# Reading the interface between a minibinder and a PadR domain

The starting design is a 76-residue minibinder that lays two helices, joined by a long loop rich in serine and threonine, against its target, a PadR N-terminal domain-containing transcription regulator.

Target sequence: MMRNIFMGFIRIHLLHHASEGEIFGAEMMAELRRHGYLISSGTLYPILHSLEKDGYLTRRDEVVRGKVRKYYRITEKGINALEDAKKKIQELTEEVM

Starting design: SSSILDIVEKLLKKFEEFSDDVDSMFFGDNSSSSSSSSSTTTTTTSTLTTAEKLEILEKKAFRLIKLYKELKKEES

In silico complex, binder last:
Amino acid sequence: MMRNIFMGFIRIHLLHHASEGEIFGAEMMAELRRHGYLISSGTLYPILHSLEKDGYLTRRDEVVRGKVRKYYRITEKGINALEDAKKKIQELTEEVM
Amino acid sequence: SSSILDIVEKLLKKFEEFSDDVDSMFFGDNSSSSSSSSSTTTTTTSTLTTAEKLEILEKKAFRLIKLYKELKKEES
């Protein structure tokens, strides 16, 4: 029950931040922990991979301090999904607030 | 009529349904696209961004889960 509740929030957080600019895993890990999520890399990175695989994000690699960093950018499909998620957010707000 | 635990459970169910609906958006890319027909809803806080609404909702979910656990201990 409770873990299911947060997976939707986590996905929306990832898409929302990706819509504002490119994101990477360590950045999102810190952001989610700031929101109170106790999320591990073993949970976050598969979610990013799934969003990329299904076409919601695209990935580019960049060398940062001699290491490859994966940057994700939102796609048009991802923007459409985020728009639908905004409607679900509004509905939830009205139901619980 | 309804207990506080029942109310908390109903609210948490709304959050769970929300998460399931969101998951369905990402995994169910088939023909189904019309789950809610009336789109335009009343905006309760017109100045809040999506990120701000999301923070409010997630904090509420955290608090409801805490309350649920406390109530379950009291019930048993």

Helix 1 of the binder sets Phe15, Phe18, Val22 and Phe26 along a largely hydrophobic surface that includes the target's Phe9, Ile12, Leu15 and Leu92. Helix 2 runs alongside, with Leu54 and Leu57 near the target's Phe9, and Glu58 reaching its His13, His35 and Tyr37. The structures are predictions, and every statement about binding is inferred from them without any measurement.

Each design is built from the incumbent, the best design up to that point, and compared with it. Substitutions always refer to the binder.

## Helix 1 and the patch around the target's Phe6

The first design carries E17R, and predicted binding is essentially unchanged. Glu17, on helix 1, has no lasting contact with the target, and the arginine only grazes the target's Glu95. The charges are complementary, but no salt bridge forms, and the binder's Phe26 loses its backbone hydrogen bond to the target's Tyr56. The starting design remains the incumbent.

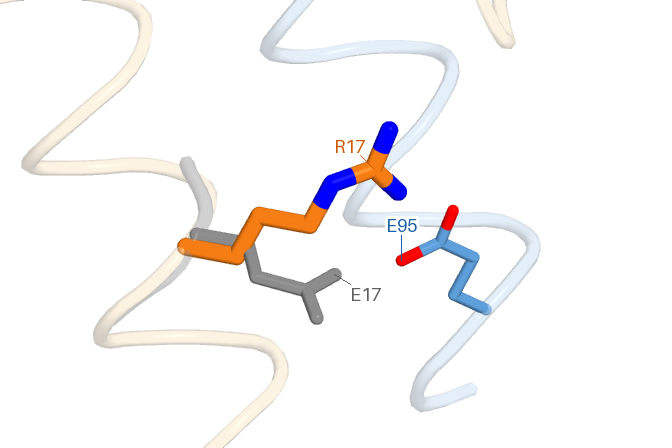
E17R beside the target's Glu95, with the old side chain in gray, the new one in orange and the target in blue. Only one of the repeated predictions is pictured each time, with dashes for its possible hydrogen bonds; some don't hold up in repeat predictions, and the text doesn't count them.

E58H, on helix 2, comes out level in the prediction and is not kept. Glu58 hydrogen-bonds to the target's His13, His35 and Tyr37. Histidine gives up those bonds and rests against the rings of Phe6, Phe9 and Tyr37, while the binder's Glu55 takes over bonding to His35. The exchange of polar contacts for aromatic ones appears roughly even.

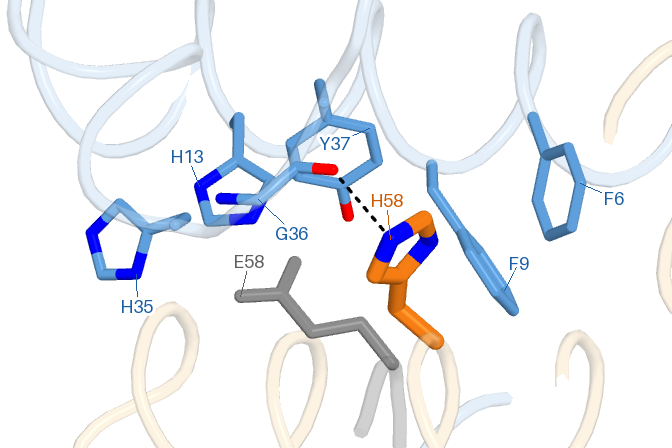
E58H among the target's Phe6, Phe9, His13, His35 and Tyr37.

With S19L, the design ranks lower and is dropped. Ser19 sits beside the target's Ile5 and hydrogen-bonds to the backbone of Asn4 and Gly8. Leucine touches Ile5 and Gly8, but its side chain cannot form hydrogen bonds. Some nearby packing by the binder's Val22 and Phe26 also disappears, suggesting that a bulky nonpolar group fits poorly against this stretch of backbone.

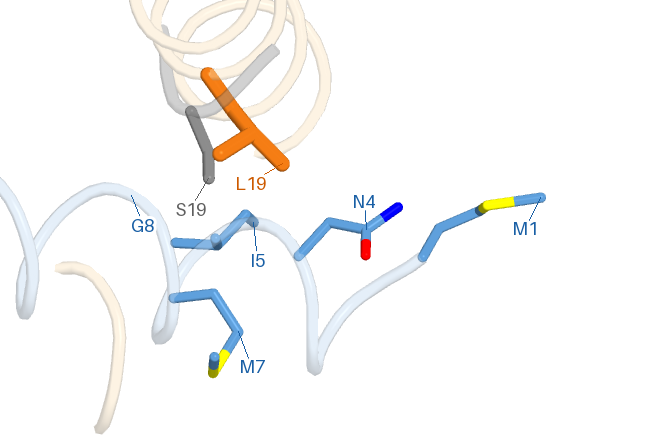
S19L next to the target's Asn4, Ile5 and Gly8.

The pair F15L and D20R is disfavored by the calculation. Phe15 spans the target's Ile5, Phe9, Leu92 and Val96, whereas the smaller leucine reaches only Leu92. Asp20 hydrogen-bonds to the target's Asn4, and arginine finds no regular partner. Either loss could explain the result, and both substitutions are discarded.

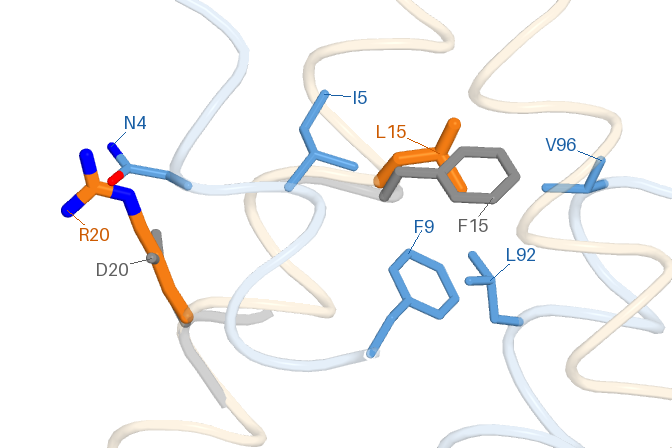
F15L and D20R with the target's Asn4, Ile5, Phe9, Leu92 and Val96.

Combining E16Q on helix 1 with I65F on helix 2 leaves the ranking about where it was. Gln16 settles against the target's Ile5, which the glutamate only brushes. Phe65 keeps the isoleucine's contact with the target's Met2 but loses Phe6, so a larger side chain does not necessarily touch more. Neither is retained.

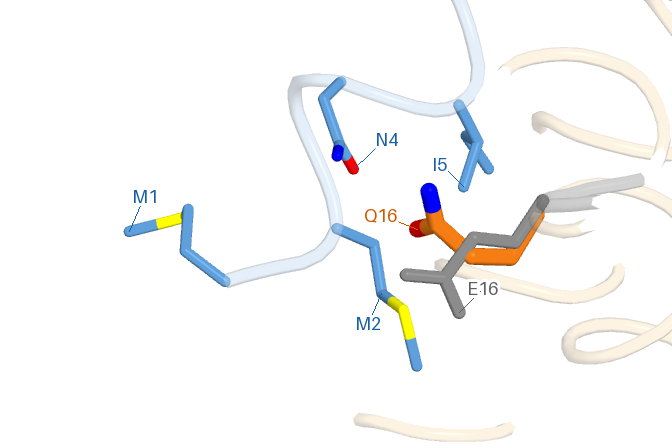
E16Q near the target's Met2, Asn4 and Ile5.

E17R returns together with M25I, and this design comes out ahead in the prediction. Arg17 now forms a salt bridge with the target's Glu95. Ile25 preserves the methionine's backbone hydrogen bond to the target's Tyr56 and its contacts with Ala81, Asp84 and Ala85. It no longer reaches Lys88, which forms a salt bridge with the binder's Asp21.

Since E17R alone made no clear difference, it is plausible that the compact isoleucine suits this alanine-lined surface. However, M25I is not tested alone, and the gain may need both substitutions. Both enter the new incumbent.

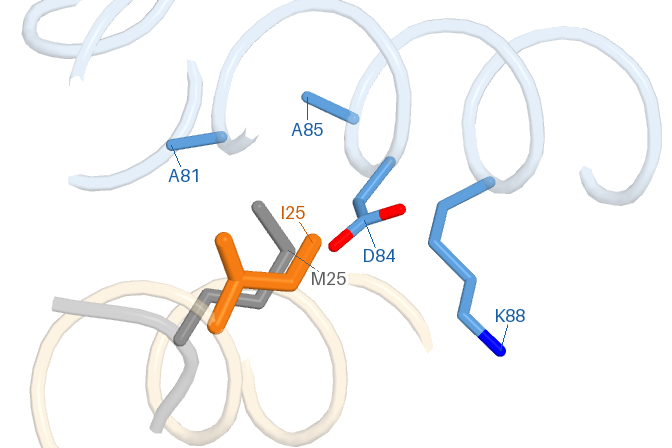
M25I with the target's Ala81, Asp84, Ala85 and Lys88.

## Helix 2 and the connecting loop

A design with T42P and L54S is inferior by the score and is set aside. Thr42, in the loop, only skims the target's Glu94, and proline makes no consistent contact. Leu54 nestles among the target's Phe9, Ile12, His13 and Ile89, a mostly nonpolar hollow that a small, polar serine can hardly fill. That loss is the likelier cause, although proline could also alter the loop.

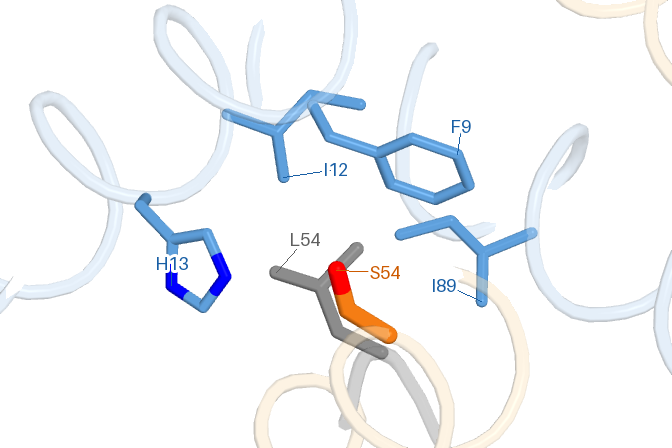
L54S amid the target's Phe9, Ile12, His13 and Ile89.

A51M, E58H and F62K, all on helix 2, are together favored by the calculation. Ala51 touches the target's His16, and the longer methionine extends to His13 as well. His58 replaces the glutamate's hydrogen bonds with one to the backbone of the target's His35, and lies against Phe6, Gly36 and Tyr37. Lys62 keeps the phenylalanine's contact with Phe6 but leaves Gly36 and Tyr37. The binder's Glu55 again bonds to His35.

Histidine alone brought no gain earlier, so it may fit better once the neighboring phenylalanine is gone, or the benefit may come from the other substitutions. All three are carried forward.

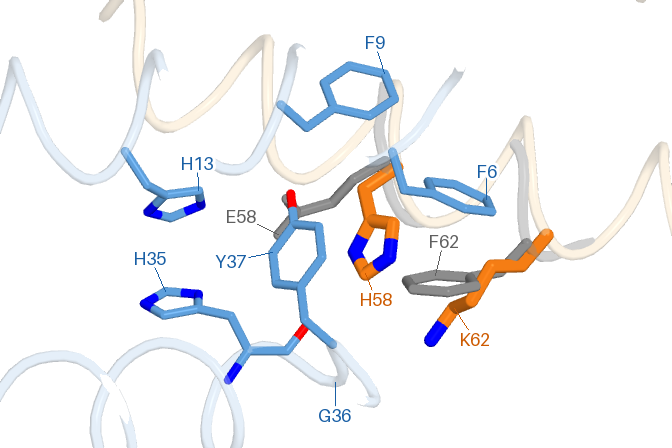
E58H and F62K with the target's Phe6, Phe9, His13, His35, Gly36 and Tyr37.

Predicted binding holds steady with R17G, T42E and K62R, so the incumbent stays. Glycine removes the salt bridge between Arg17 and the target's Glu95. Position 42 stays clear of the target with either side chain, and Arg62 leans on the target's Phe6 as lysine does. Unless the other changes compensate, that salt bridge contributes little.

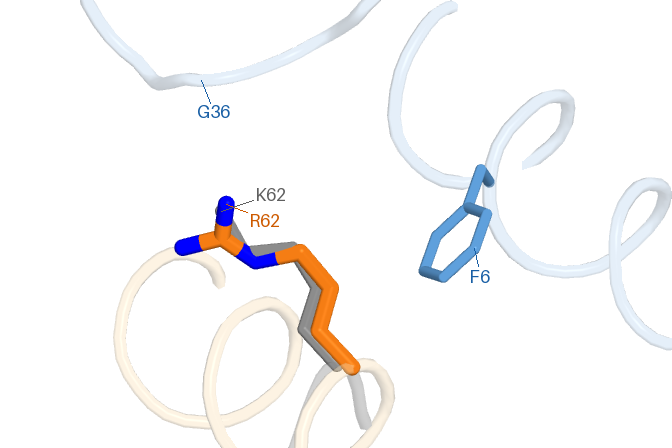
K62R beside the target's Phe6 and Gly36.

T50N ranks higher and becomes part of the incumbent. Like threonine, asparagine lies against the target's Lys86, but it also hydrogen-bonds to Gln90, a partner that the binder's Lys53 gives up. Further along helix 2, Leu57 gains contact with the target's Met97, while Leu54 loses His13. This single substitution accounts for the gain, perhaps because its amide suits the polar rim and lets the helix settle differently.

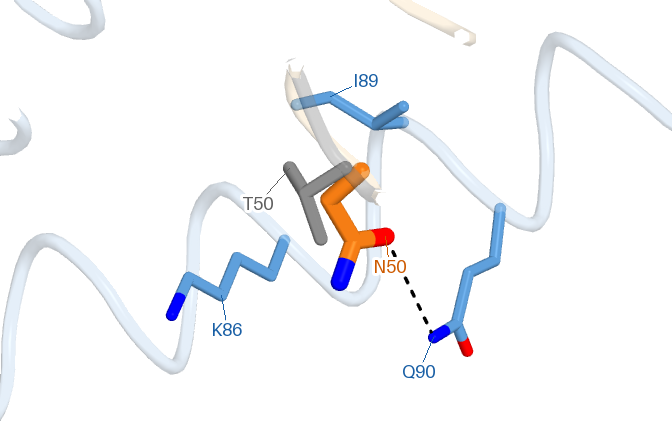
T50N with the target's Lys86, Ile89 and Gln90.

## The aromatic face of helix 1

F18V comes out far behind in the prediction and is rejected. Phe18 bridges the target's Phe9 and its Lys88, Ile89 and Leu92. Valine is hydrophobic but much shorter, and retains only Lys88 and Leu92. Elsewhere, the binder's Lys14, Lys53 and Lys60 also lose contacts, which suggests that the ring helps seat both helices.

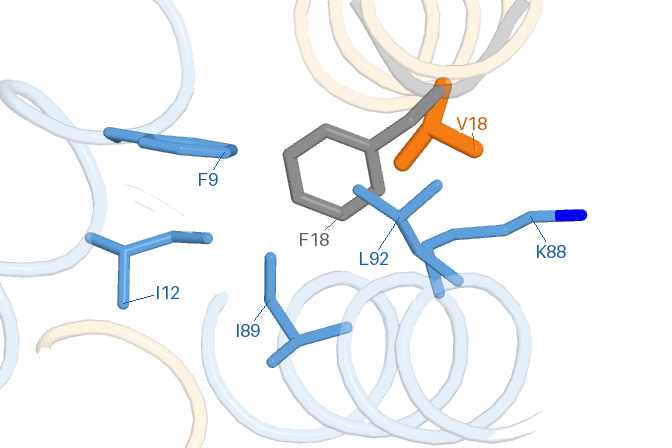
F18V among the target's Phe9, Ile12, Lys88, Ile89 and Leu92.

The calculation shows no clear preference when S19Q, F27D and S33Y are introduced together, and none is kept. Gln19 trades the serine's hydrogen bond to the target's Asn4 backbone for bonds to the backbone of Met7 and Gly8. Asp27 loses the phenylalanine's contact with the target's Arg11 and only grazes Tyr56, while loop position 33 remains out of contact. Set beside S19L, this hints that hydrogen bonding matters more than small size at position 19.

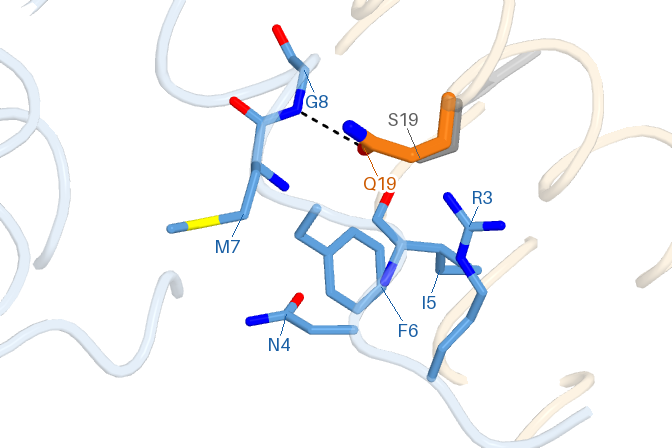
S19Q alongside the target's Asn4, Ile5, Met7 and Gly8.

With F18M and I25M, predicted binding is sharply reduced, and the incumbent stands. Met18 touches the same target residues as phenylalanine, and Met25 the same as isoleucine, so their contacts do not explain the size of the drop. The binder's Phe26 does lose its backbone hydrogen bond to the target's Tyr56. A flexible chain may be a poor replacement for a rigid ring at position 18, consistent with F18V, but undoing M25I could also contribute.

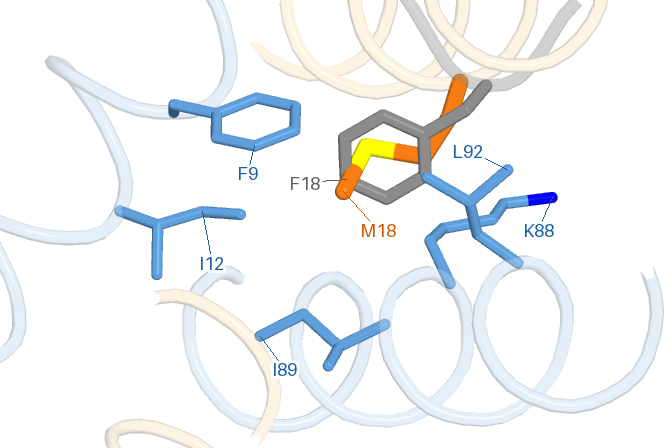
F18M with the target's Phe9, Ile12, Lys88, Ile89 and Leu92.

F26L ranks lower and is not adopted. Phe26 reaches into a pocket formed by the target's Arg11, Leu15, Leu51, Tyr56 and Ala81. Leucine keeps Arg11 and Tyr56, including the backbone hydrogen bond, but falls short of the nonpolar residues. The pocket seems to need the reach of the ring.

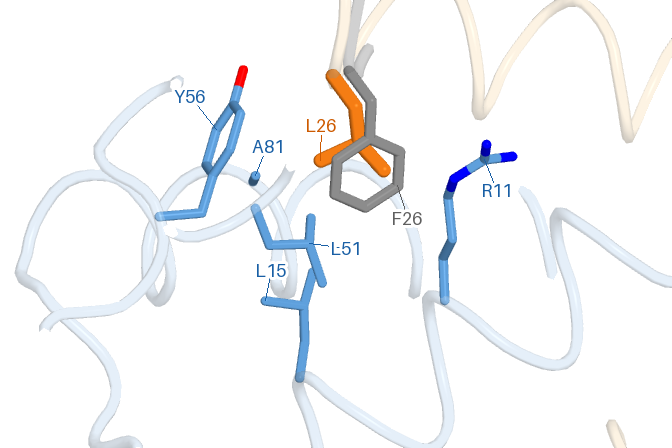
F26L with the target's Arg11, Leu15, Leu51, Tyr56 and Ala81.

## Around the target's His35 loop and Lys88

The calculation strongly disfavors H58V, so histidine stays. Valine still touches the target's Phe6, Phe9 and Tyr37, but loses Gly36 and the hydrogen bond to the His35 backbone. The binder's Asn50 also loses its bond to the target's Gln90, and Leu57 parts from Met97. Both glutamate and histidine hydrogen-bond to His35, so nonpolar contact alone appears insufficient here.

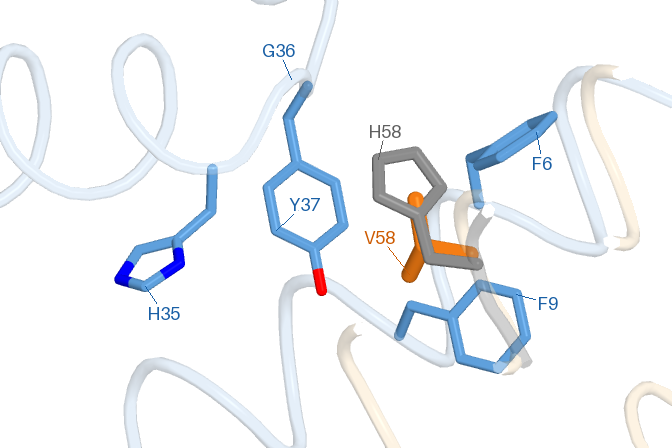
H58V among the target's Phe6, Phe9, His35, Gly36 and Tyr37.

D21Q with S39N scores on a par with the incumbent, which is retained. Asp21 forms a salt bridge with the target's Lys88 but also sits near the like-charged Glu91. Neutral glutamine still touches Lys88 and removes both the attraction and the repulsion, which may cancel. Neither serine nor asparagine at loop position 39 engages the target.

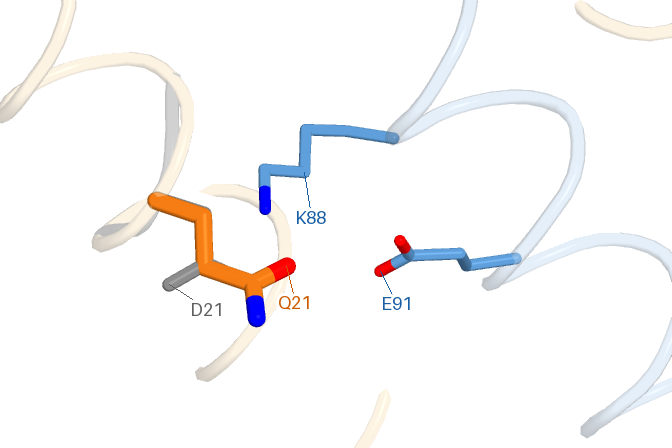
D21Q near the target's Lys88 and Glu91.

F27W with H58Y is markedly inferior by the score, and both are discarded. Trp27 only brushes the target's Arg11, against which phenylalanine rests, and the binder's Phe26 loses contact with the target's Ala81. Tyr58 keeps the histidine's neighbors, but its hydrogen bond goes to the backbone of Gly36 instead of His35. Either larger ring could disturb the fit, and their effects cannot be separated.

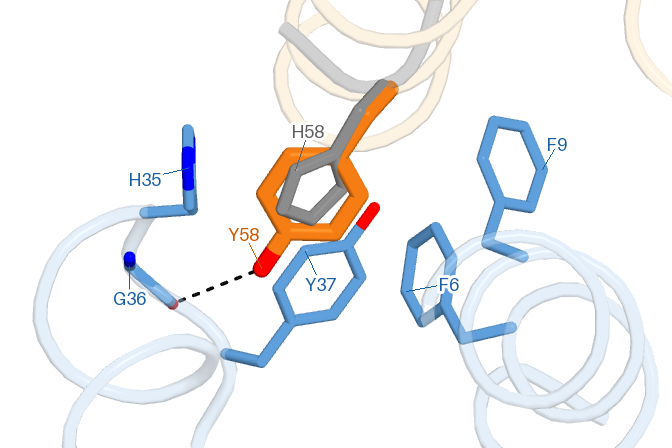
H58Y with the target's Phe6, Phe9, His35, Gly36 and Tyr37.

## The whole interface

The best design is the incumbent established by T50N, which carries E17R, M25I, T50N, A51M, E58H and F62K. It ranks far higher than the starting design, and its interface is predicted with confidence.

Final design: SSSILDIVEKLLKKFERFSDDVDSIFFGDNSSSSSSSSSTTTTTTSTLTNMEKLEILHKKAKRLIKLYKELKKEES

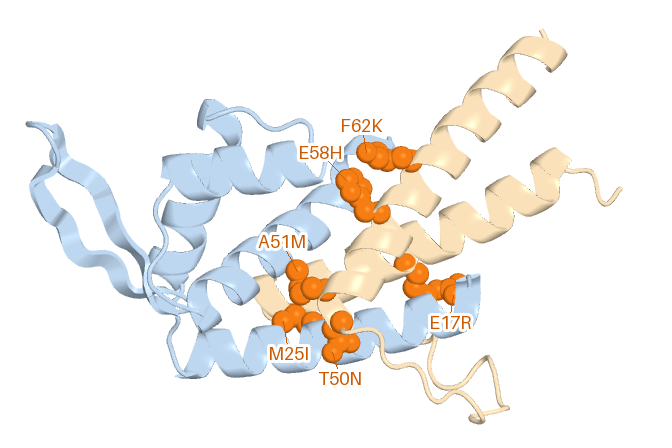
The final complex, with the target in pale blue, the binder in pale orange and the side chains that differ from the start as orange spheres.

The predictions favor a binder that covers the target's hydrophobic surface with large, well-fitting side chains. The clearest cases are Phe18, between the target's Phe9 and Ile89, and Phe26, in the pocket by Leu15 and Leu51. Phe15 and Leu54 probably belong with them, although each is changed only alongside another substitution. Ile25 and Met51 arrive in favored combinations, with their individual contributions unresolved.

Around that core, the calculation prefers polar groups that reach specific partners: serine or possibly glutamine at position 19 for the target's backbone near Asn4 and Gly8, asparagine at 50 for Gln90, and histidine at 58 for the His35 backbone and nearby aromatic rings. The salt bridges at binder positions 17 and 21 appear dispensable, and the loop substitutions offer no evident benefit.

The changes to avoid, by these predictions, are shrinking the core side chains and placing purely nonpolar residues at positions 19 or 58. Methionine at 18 and larger rings at 27 and 58 also call for caution, since they appear only in strongly disfavored combinations.